Reading an antibody interface with a bacterial UPF0175 protein

A lysine on a helix of the target, a bacterial UPF0175 family protein, sits where the starting antibody Fv brings loops from both its chains together. All structures and outcomes here are model predictions, and none comes from an experiment.

Target sequence: MSLLLDIPDTVLEAMRIPPQERAQRLKTELAVLLYAQGILPFSKACELAGMSRLEFSLLLGKRGIPRQYTEQDLQDDLNYAMRE

Starting Fv: VH: QVQLQQWGAGLLKPSETLSLTCAVYGGSFSGHSLSWIRQPPGKGLEWIGEILSFGEINYNPSLKSRVTISVDTSKNQFSLKLSSVTAADTAVYYCARFPLDDDDVEGSNWGQGTLVTVSS VL: DVVMTQSPLSLPVTPGEPASISCRSSQSLLVEDGISVLDWYLQKPGQSPQLLIYLGSNRASGVPDRFSGSGSGTDFTLKISRVEAEDVGVYYCMQRALAPTTFGQGTKVEIK

Predicted structure:
Amino acid sequence: MSLLLDIPDTVLEAMRIPPQERAQRLKTELAVLLYAQGILPFSKACELAGMSRLEFSLLLGKRGIPRQYTEQDLQDDLNYAMRE
Amino acid sequence: QVQLQQWGAGLLKPSETLSLTCAVYGGSFSGHSLSWIRQPPGKGLEWIGEILSFGEINYNPSLKSRVTISVDTSKNQFSLKLSSVTAADTAVYYCARFPLDDDDVEGSNWGQGTLVTVSS
Amino acid sequence: DVVMTQSPLSLPVTPGEPASISCRSSQSLLVEDGISVLDWYLQKPGQSPQLLIYLGSNRASGVPDRFSGSGSGTDFTLKISRVEAEDVGVYYCMQRALAPTTFGQGTKVEIK
């Protein structure tokens, strides 16, 4: 079951983001923020942003956000390495 | 094959604005970053800035006050503007496309370059 | 800024002999476990840079297998097992792990 957020029209109209790009941009910013605050693990932040692990890693690096390596991240890395 | 073609004026006077455009053929912006890079004659490569696939823009701090990079996704094009040019801005300017995924066999793609000369 | 330092800056070679170019970064280029975002380019005279090696060790499509990349983190090496005349030009390492993207100074490879 997905979560829907209701963002007021007056807030949307104040955003300096093209309307077609708003949803993706918001997901990306949430993924970065929740990851940086330790709320989402790396693999789930990638999933929210719709990005590969490399793409999200590059985004974090270019913003100066350190990668937080956890036990879950280790398990996700092992599962990824065993694919295909 | 992905191919980048670039165009713009190659001869400028001091204080003018450099303007270049790059079109990407045979590939998309998705999963890639789009960059401008320059090379003064006989010298090394200097990164100017980039647009990431989701619209984030990063500039070289040494140029940030004078540079604007923009994208037109409907035309598969991205552009460089560099204001207030001087002779120090004389260089070959390249557009380039870099993959953000580790299994992208297409690799990086570069335009053929545009020599921009700033005369006295 | 991440400083990329290449060694040597000039490399005269004899065809058929091996060649090796070193690239060192001032900061780690690891972004995901096992992946270093370091690319190698060859710029032949009068041409755009062309990709040889991406992400530390992966050979780009169409690049001969005499080229190989190795290293991780901060220390990287490009090797040419048997230099050919067409391999002359300037070799650059490039990091794109951190903004701003930065290049090594270049290594000029030429036939002696």

Binder residues are marked HC (heavy chain) or LC (light chain) and numbered sequentially along each chain; unmarked residues are the target's. The lysine is K62, which forms a salt bridge with HC E50. Each step alters the parent, meaning the best design so far.

Problem 1. LC V37, in CDR-L1, rests against L58. What does LC V37P do?

Solution. Predicted affinity is essentially unchanged, and the parent stays. Proline also meets L58, so either small nonpolar side chain seems adequate.

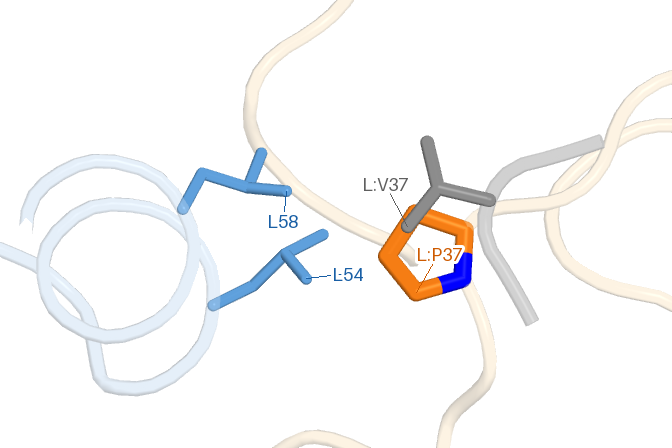
LC V37P near L54 and L58, with the old side chain gray, the new one orange and target residues blue. Here and below, any dashes link polar atoms that lie close in one sampled model; the text follows the consensus of the predictions, so the two can differ.

Problem 2. LC L98, in CDR-L3, lies against G61. How does LC L98P fare?

Solution. The variant is less likely to bind, by the model, and is dropped. It has no reliable pose, so its contacts cannot be read. Proline may distort the loop or cover G61 less well.

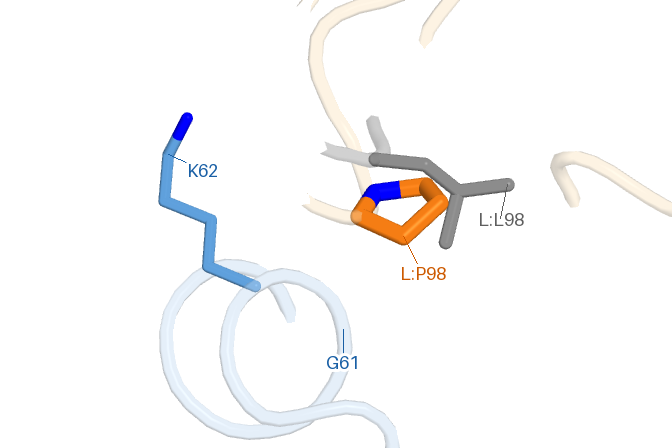
LC L98P with G61 and K62.

Problem 3. HC P99, in CDR-H3, has no consistent target contact, while LC A97, in CDR-L3, only grazes L58, G61 and K62. What follows from HC P99L + LC A97Y?

Solution. Predicted affinity rises, and this becomes the parent. HC L99 still makes no lasting contact, but LC Y97 packs against L58 and G61. Hydrogen bonds also appear from LC T101 to K62 and, through backbone, between LC V31 and R67. The ring plausibly fills space beside the glycine, though neither substitution is tested alone.

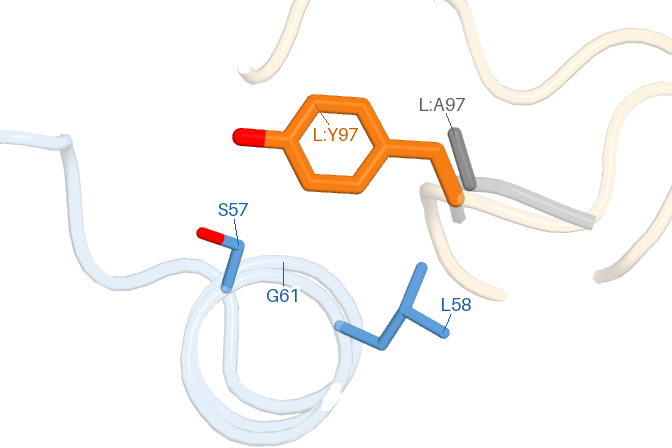
LC A97Y with S57, L58 and G61.

Problem 4. HC D101, in CDR-H3, just brushes S52 and L54. What is the effect of HC D101Y?

Solution. The modelled interaction gets weaker, so the parent is retained. Tyrosine reaches E55, but HC D102 and LC L55 both lose their packing on L54. The bulky ring may displace its neighbours from that leucine.

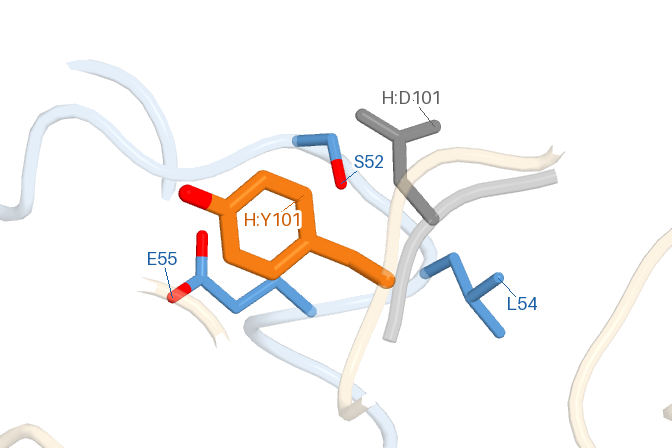
HC D101Y with S52, L54 and E55.

Problem 5. LC V31, in CDR-L1, touches S57 and has a backbone hydrogen bond with R67. How does LC V31N compare?

Solution. It is a better predicted binder and is carried forward. Asparagine keeps the packing on S57 and adds a hydrogen bond to it, suggesting that an amide suits this serine. LC E32 trades its salt bridge with R53 for packing on F42 and R67, and HC L100 gains a backbone hydrogen bond with S52.

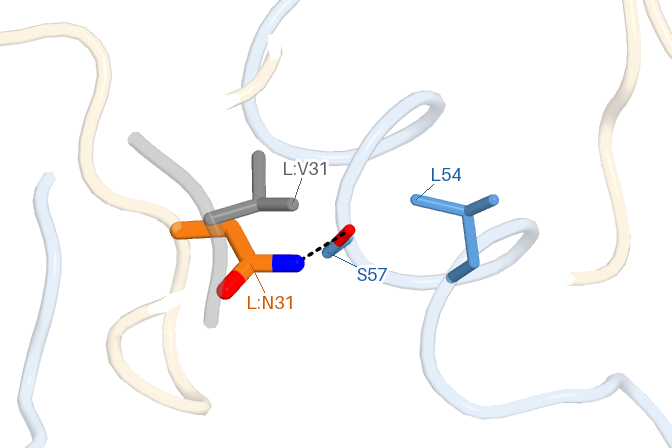
LC V31N with L54 and S57.

Problem 6. LC E32, in CDR-L1, now lies against F42 and R67. What happens with LC E32S?

Solution. Predicted affinity falls sharply, and the substitution is discarded. Serine still touches F42 but no longer R67. Glutamate probably offers both reach and a negative charge suited to the nearby R53 and R67.

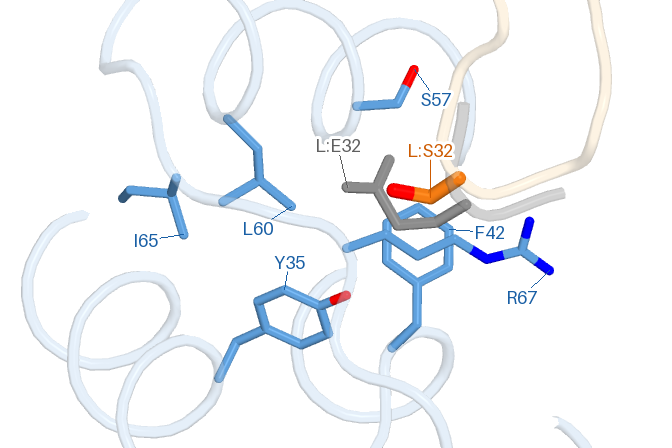
LC E32S with F42, S57, L60 and R67 among the surrounding residues.

Problem 7. LC N31 hydrogen-bonds to S57, and LC E32 contacts F42 and R67. What does LC N31V + LC E32I give?

Solution. The pair makes a much poorer predicted binder and is not kept. Valine touches S57 without the hydrogen bond, isoleucine meets F42 and R53, and HC L100 loses its backbone bonds with S52 and E55. Undoing step 5 likely accounts for some of the loss, and removing the charge may add to it.

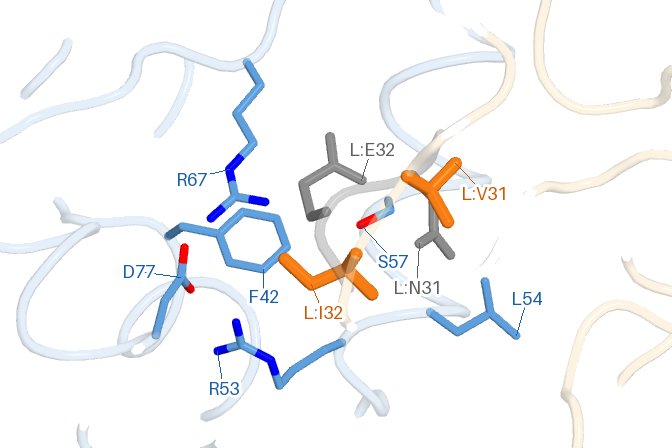
LC N31V + LC E32I near F42, R53, S57 and R67, with the old binder overlaid on the new pose.

Problem 8. LC E32 touches F42 and R67; LC Y97 covers L58 and G61 and bonds backbone to backbone with K62. What about LC E32I + LC Y97A?

Solution. By the model, this design is far less likely to bind, so the parent stands. Isoleucine keeps both glutamate contacts, but alanine scarcely reaches L58, G61 or K62. HC F54 also leaves R25 and T28, and LC D33 leaves R53. The missing ring, the missing charge or both could be responsible.

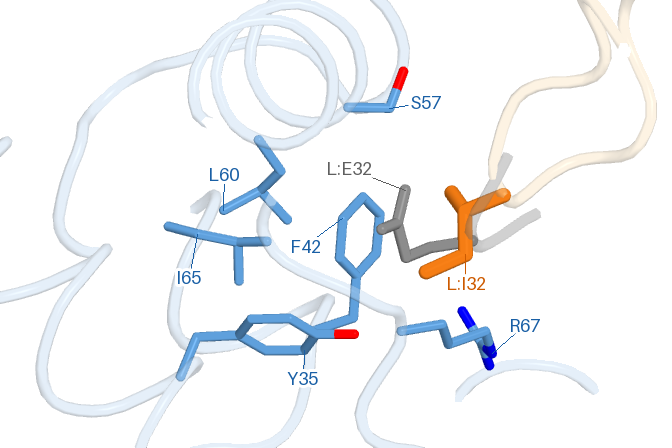
LC E32I with F42, S57, L60 and R67 among the surrounding residues.

Problem 9. HC E56, in CDR-H2, packs and forms a salt bridge with R63, close to the like-charged E29. What does HC E56D do?

Solution. Predicted affinity holds about level, leaving the parent in place. Aspartate gives up the packing but keeps both the bridge and the acidic neighbour, so the charge balance is probably similar. HC F54 shifts from R25 to Q24.

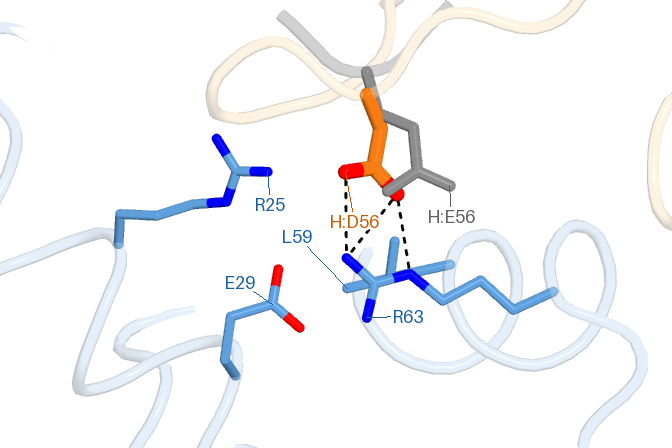
HC E56D with R25, E29, L59 and R63.

Problem 10. HC L52, in CDR-H2, leans on K62. How does HC L52Y fare?

Solution. The modelled interaction is about as strong as before, and the parent stays. Tyrosine only skims L58 and K62, and HC E50 stops packing on K62. HC F54 exchanges R25 and T28 for E55, while LC E32 gains L60. These shifts may roughly cancel.

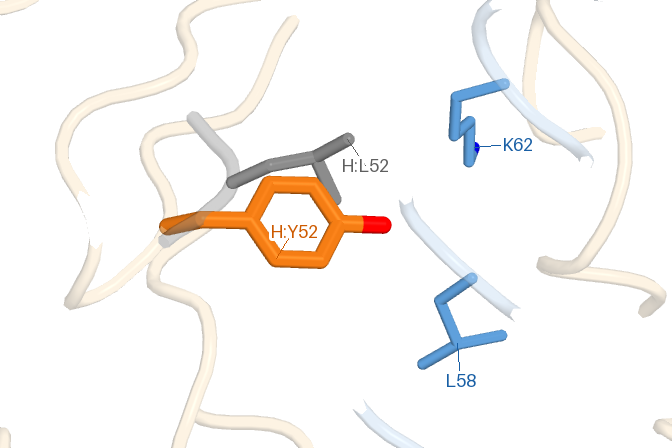
HC L52Y with L58 and K62.

Problem 11. LC L98 still lies against G61. What follows from LC L98I?

Solution. Predicted affinity falls, and leucine is kept. Isoleucine, which branches nearer the backbone, hardly reaches G61. Together with step 2, this suggests that the site needs leucine's shape as well as its nonpolar character.

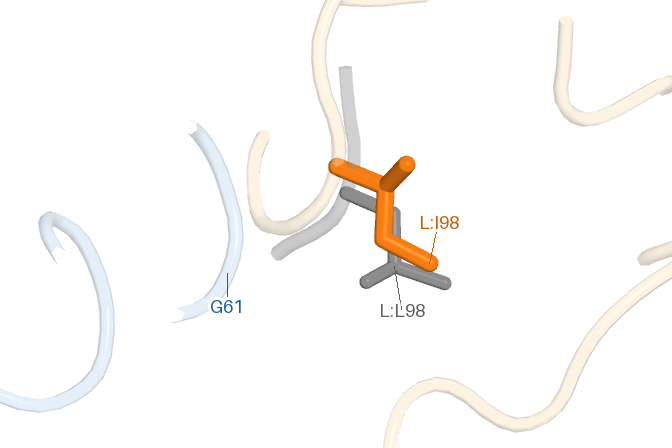
LC L98I with G61.

Problem 12. HC D101 has only glancing contact with S52 and L54. What is the effect of HC D101T?

Solution. The model finds it about equally likely to bind, so the parent remains. Threonine is just as peripheral, though HC L52 loses contact with K62. Compared with step 4, size seems to matter more here than charge.

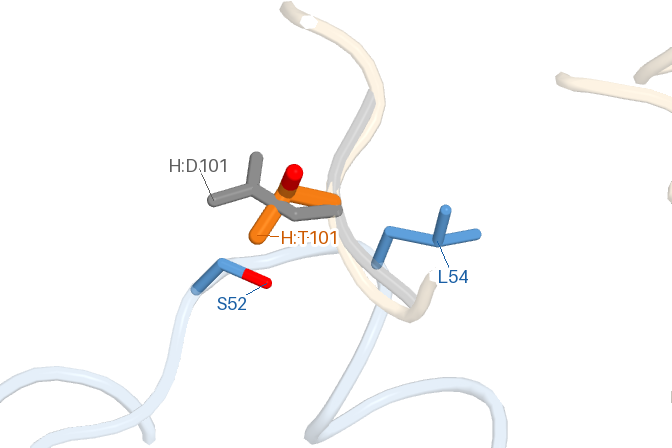
HC D101T with S52 and L54.

Problem 13. LC N31 bonds to S57, beside LC E32 on F42 and R67. How does LC N31Q + LC E32Y compare?

Solution. The modelled interaction gets much weaker, and the pair is rejected. Glutamine keeps the S57 bond, and tyrosine spreads over F42, R53, R67, D73 and D77, hydrogen-bonding with R67 and D73. However, LC D33 now sits near the like-charged D77, and HC L100 loses its S52 bond. Extra contact apparently cannot offset such changes, although the two substitutions share the blame in unknown proportion.

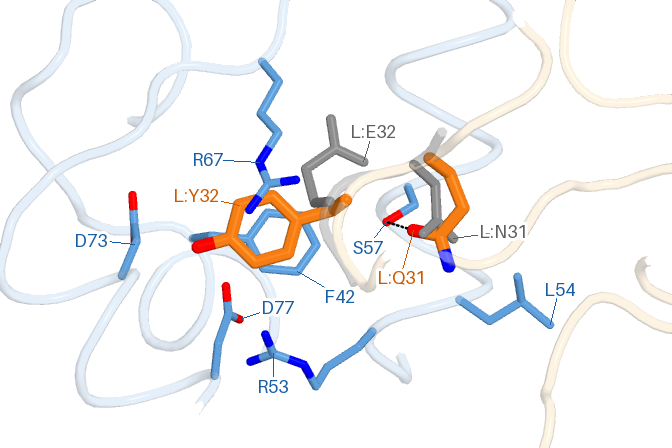
LC N31Q + LC E32Y near F42, R53, S57, R67, D73 and D77.

Problem 14. HC D102, in CDR-H3, is only lightly in touch with L54. What does HC D102Y do?

Solution. Predicted affinity rises, giving a new parent. Tyrosine packs on L54, and a ring likely suits that nonpolar side chain better than a carboxylate does. LC E32 gains L60, while HC L52 slips off K62 and HC F54 off R25 and T28.

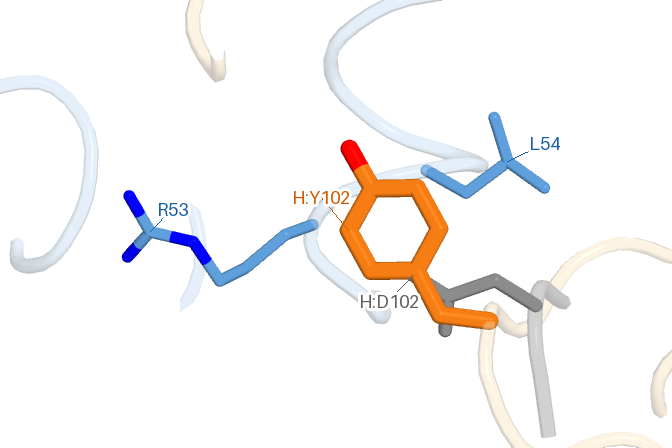
HC D102Y with R53 and L54.

Problem 15. HC E56 touches L59 and bridges to R63, with E29 close by. What happens with HC E56I?

Solution. It is neither a better nor a poorer predicted binder, and is not adopted. Isoleucine packs on R25 and L59, and HC G55 gains a backbone hydrogen bond with R25. These gains, with relief from E29 repulsion, may balance the lost salt bridge.

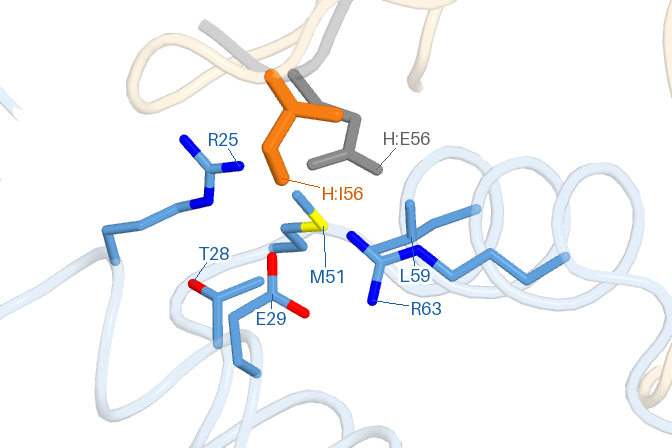
HC E56I with R25, E29, L59 and R63 among the surrounding residues.

The best design comes from step 14. It carries HC P99L + HC D102Y + LC V31N + LC A97Y, has a confidently modelled interface and is a far better predicted binder than the start.

Final Fv: VH: QVQLQQWGAGLLKPSETLSLTCAVYGGSFSGHSLSWIRQPPGKGLEWIGEILSFGEINYNPSLKSRVTISVDTSKNQFSLKLSSVTAADTAVYYCARFLLDYDDVEGSNWGQGTLVTVSS VL: DVVMTQSPLSLPVTPGEPASISCRSSQSLLNEDGISVLDWYLQKPGQSPQLLIYLGSNRASGVPDRFSGSGSGTDFTLKISRVEAEDVGVYYCMQRYLAPTTFGQGTKVEIK

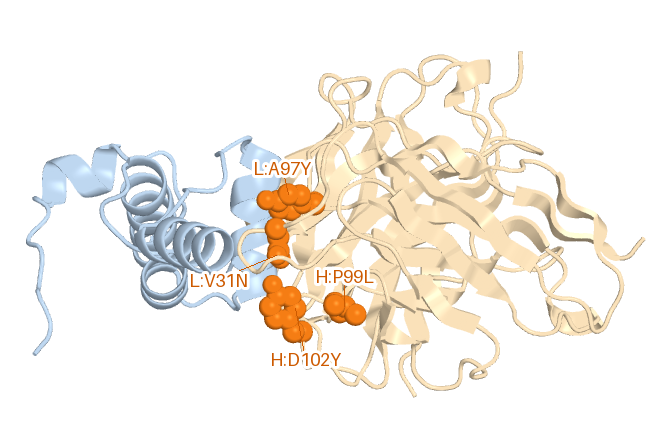
The whole final complex, target pale blue and binder pale orange, with side chains that differ from the start as orange spheres.

The predictions favor a binder that covers the helical stretch from L54 to K62. They prefer tyrosine at HC 102 against L54, asparagine at LC 31 to hydrogen-bond with S57, and leucine at LC 98 over G61. Tyrosine at LC 97 covers L58 and G61, though it is only ever tested alongside another substitution. Glutamate is favored at LC 32, by F42 and R67, where every variant lacking it has much lower predicted affinity. The salt bridge from HC E50 to K62 persists but is untested.

HC 52, HC 56 and LC 37 tolerate the alternatives tried. The predictions argue against a bulky ring at HC 101, proline or isoleucine at LC 98, and giving up LC E32 merely to add contact.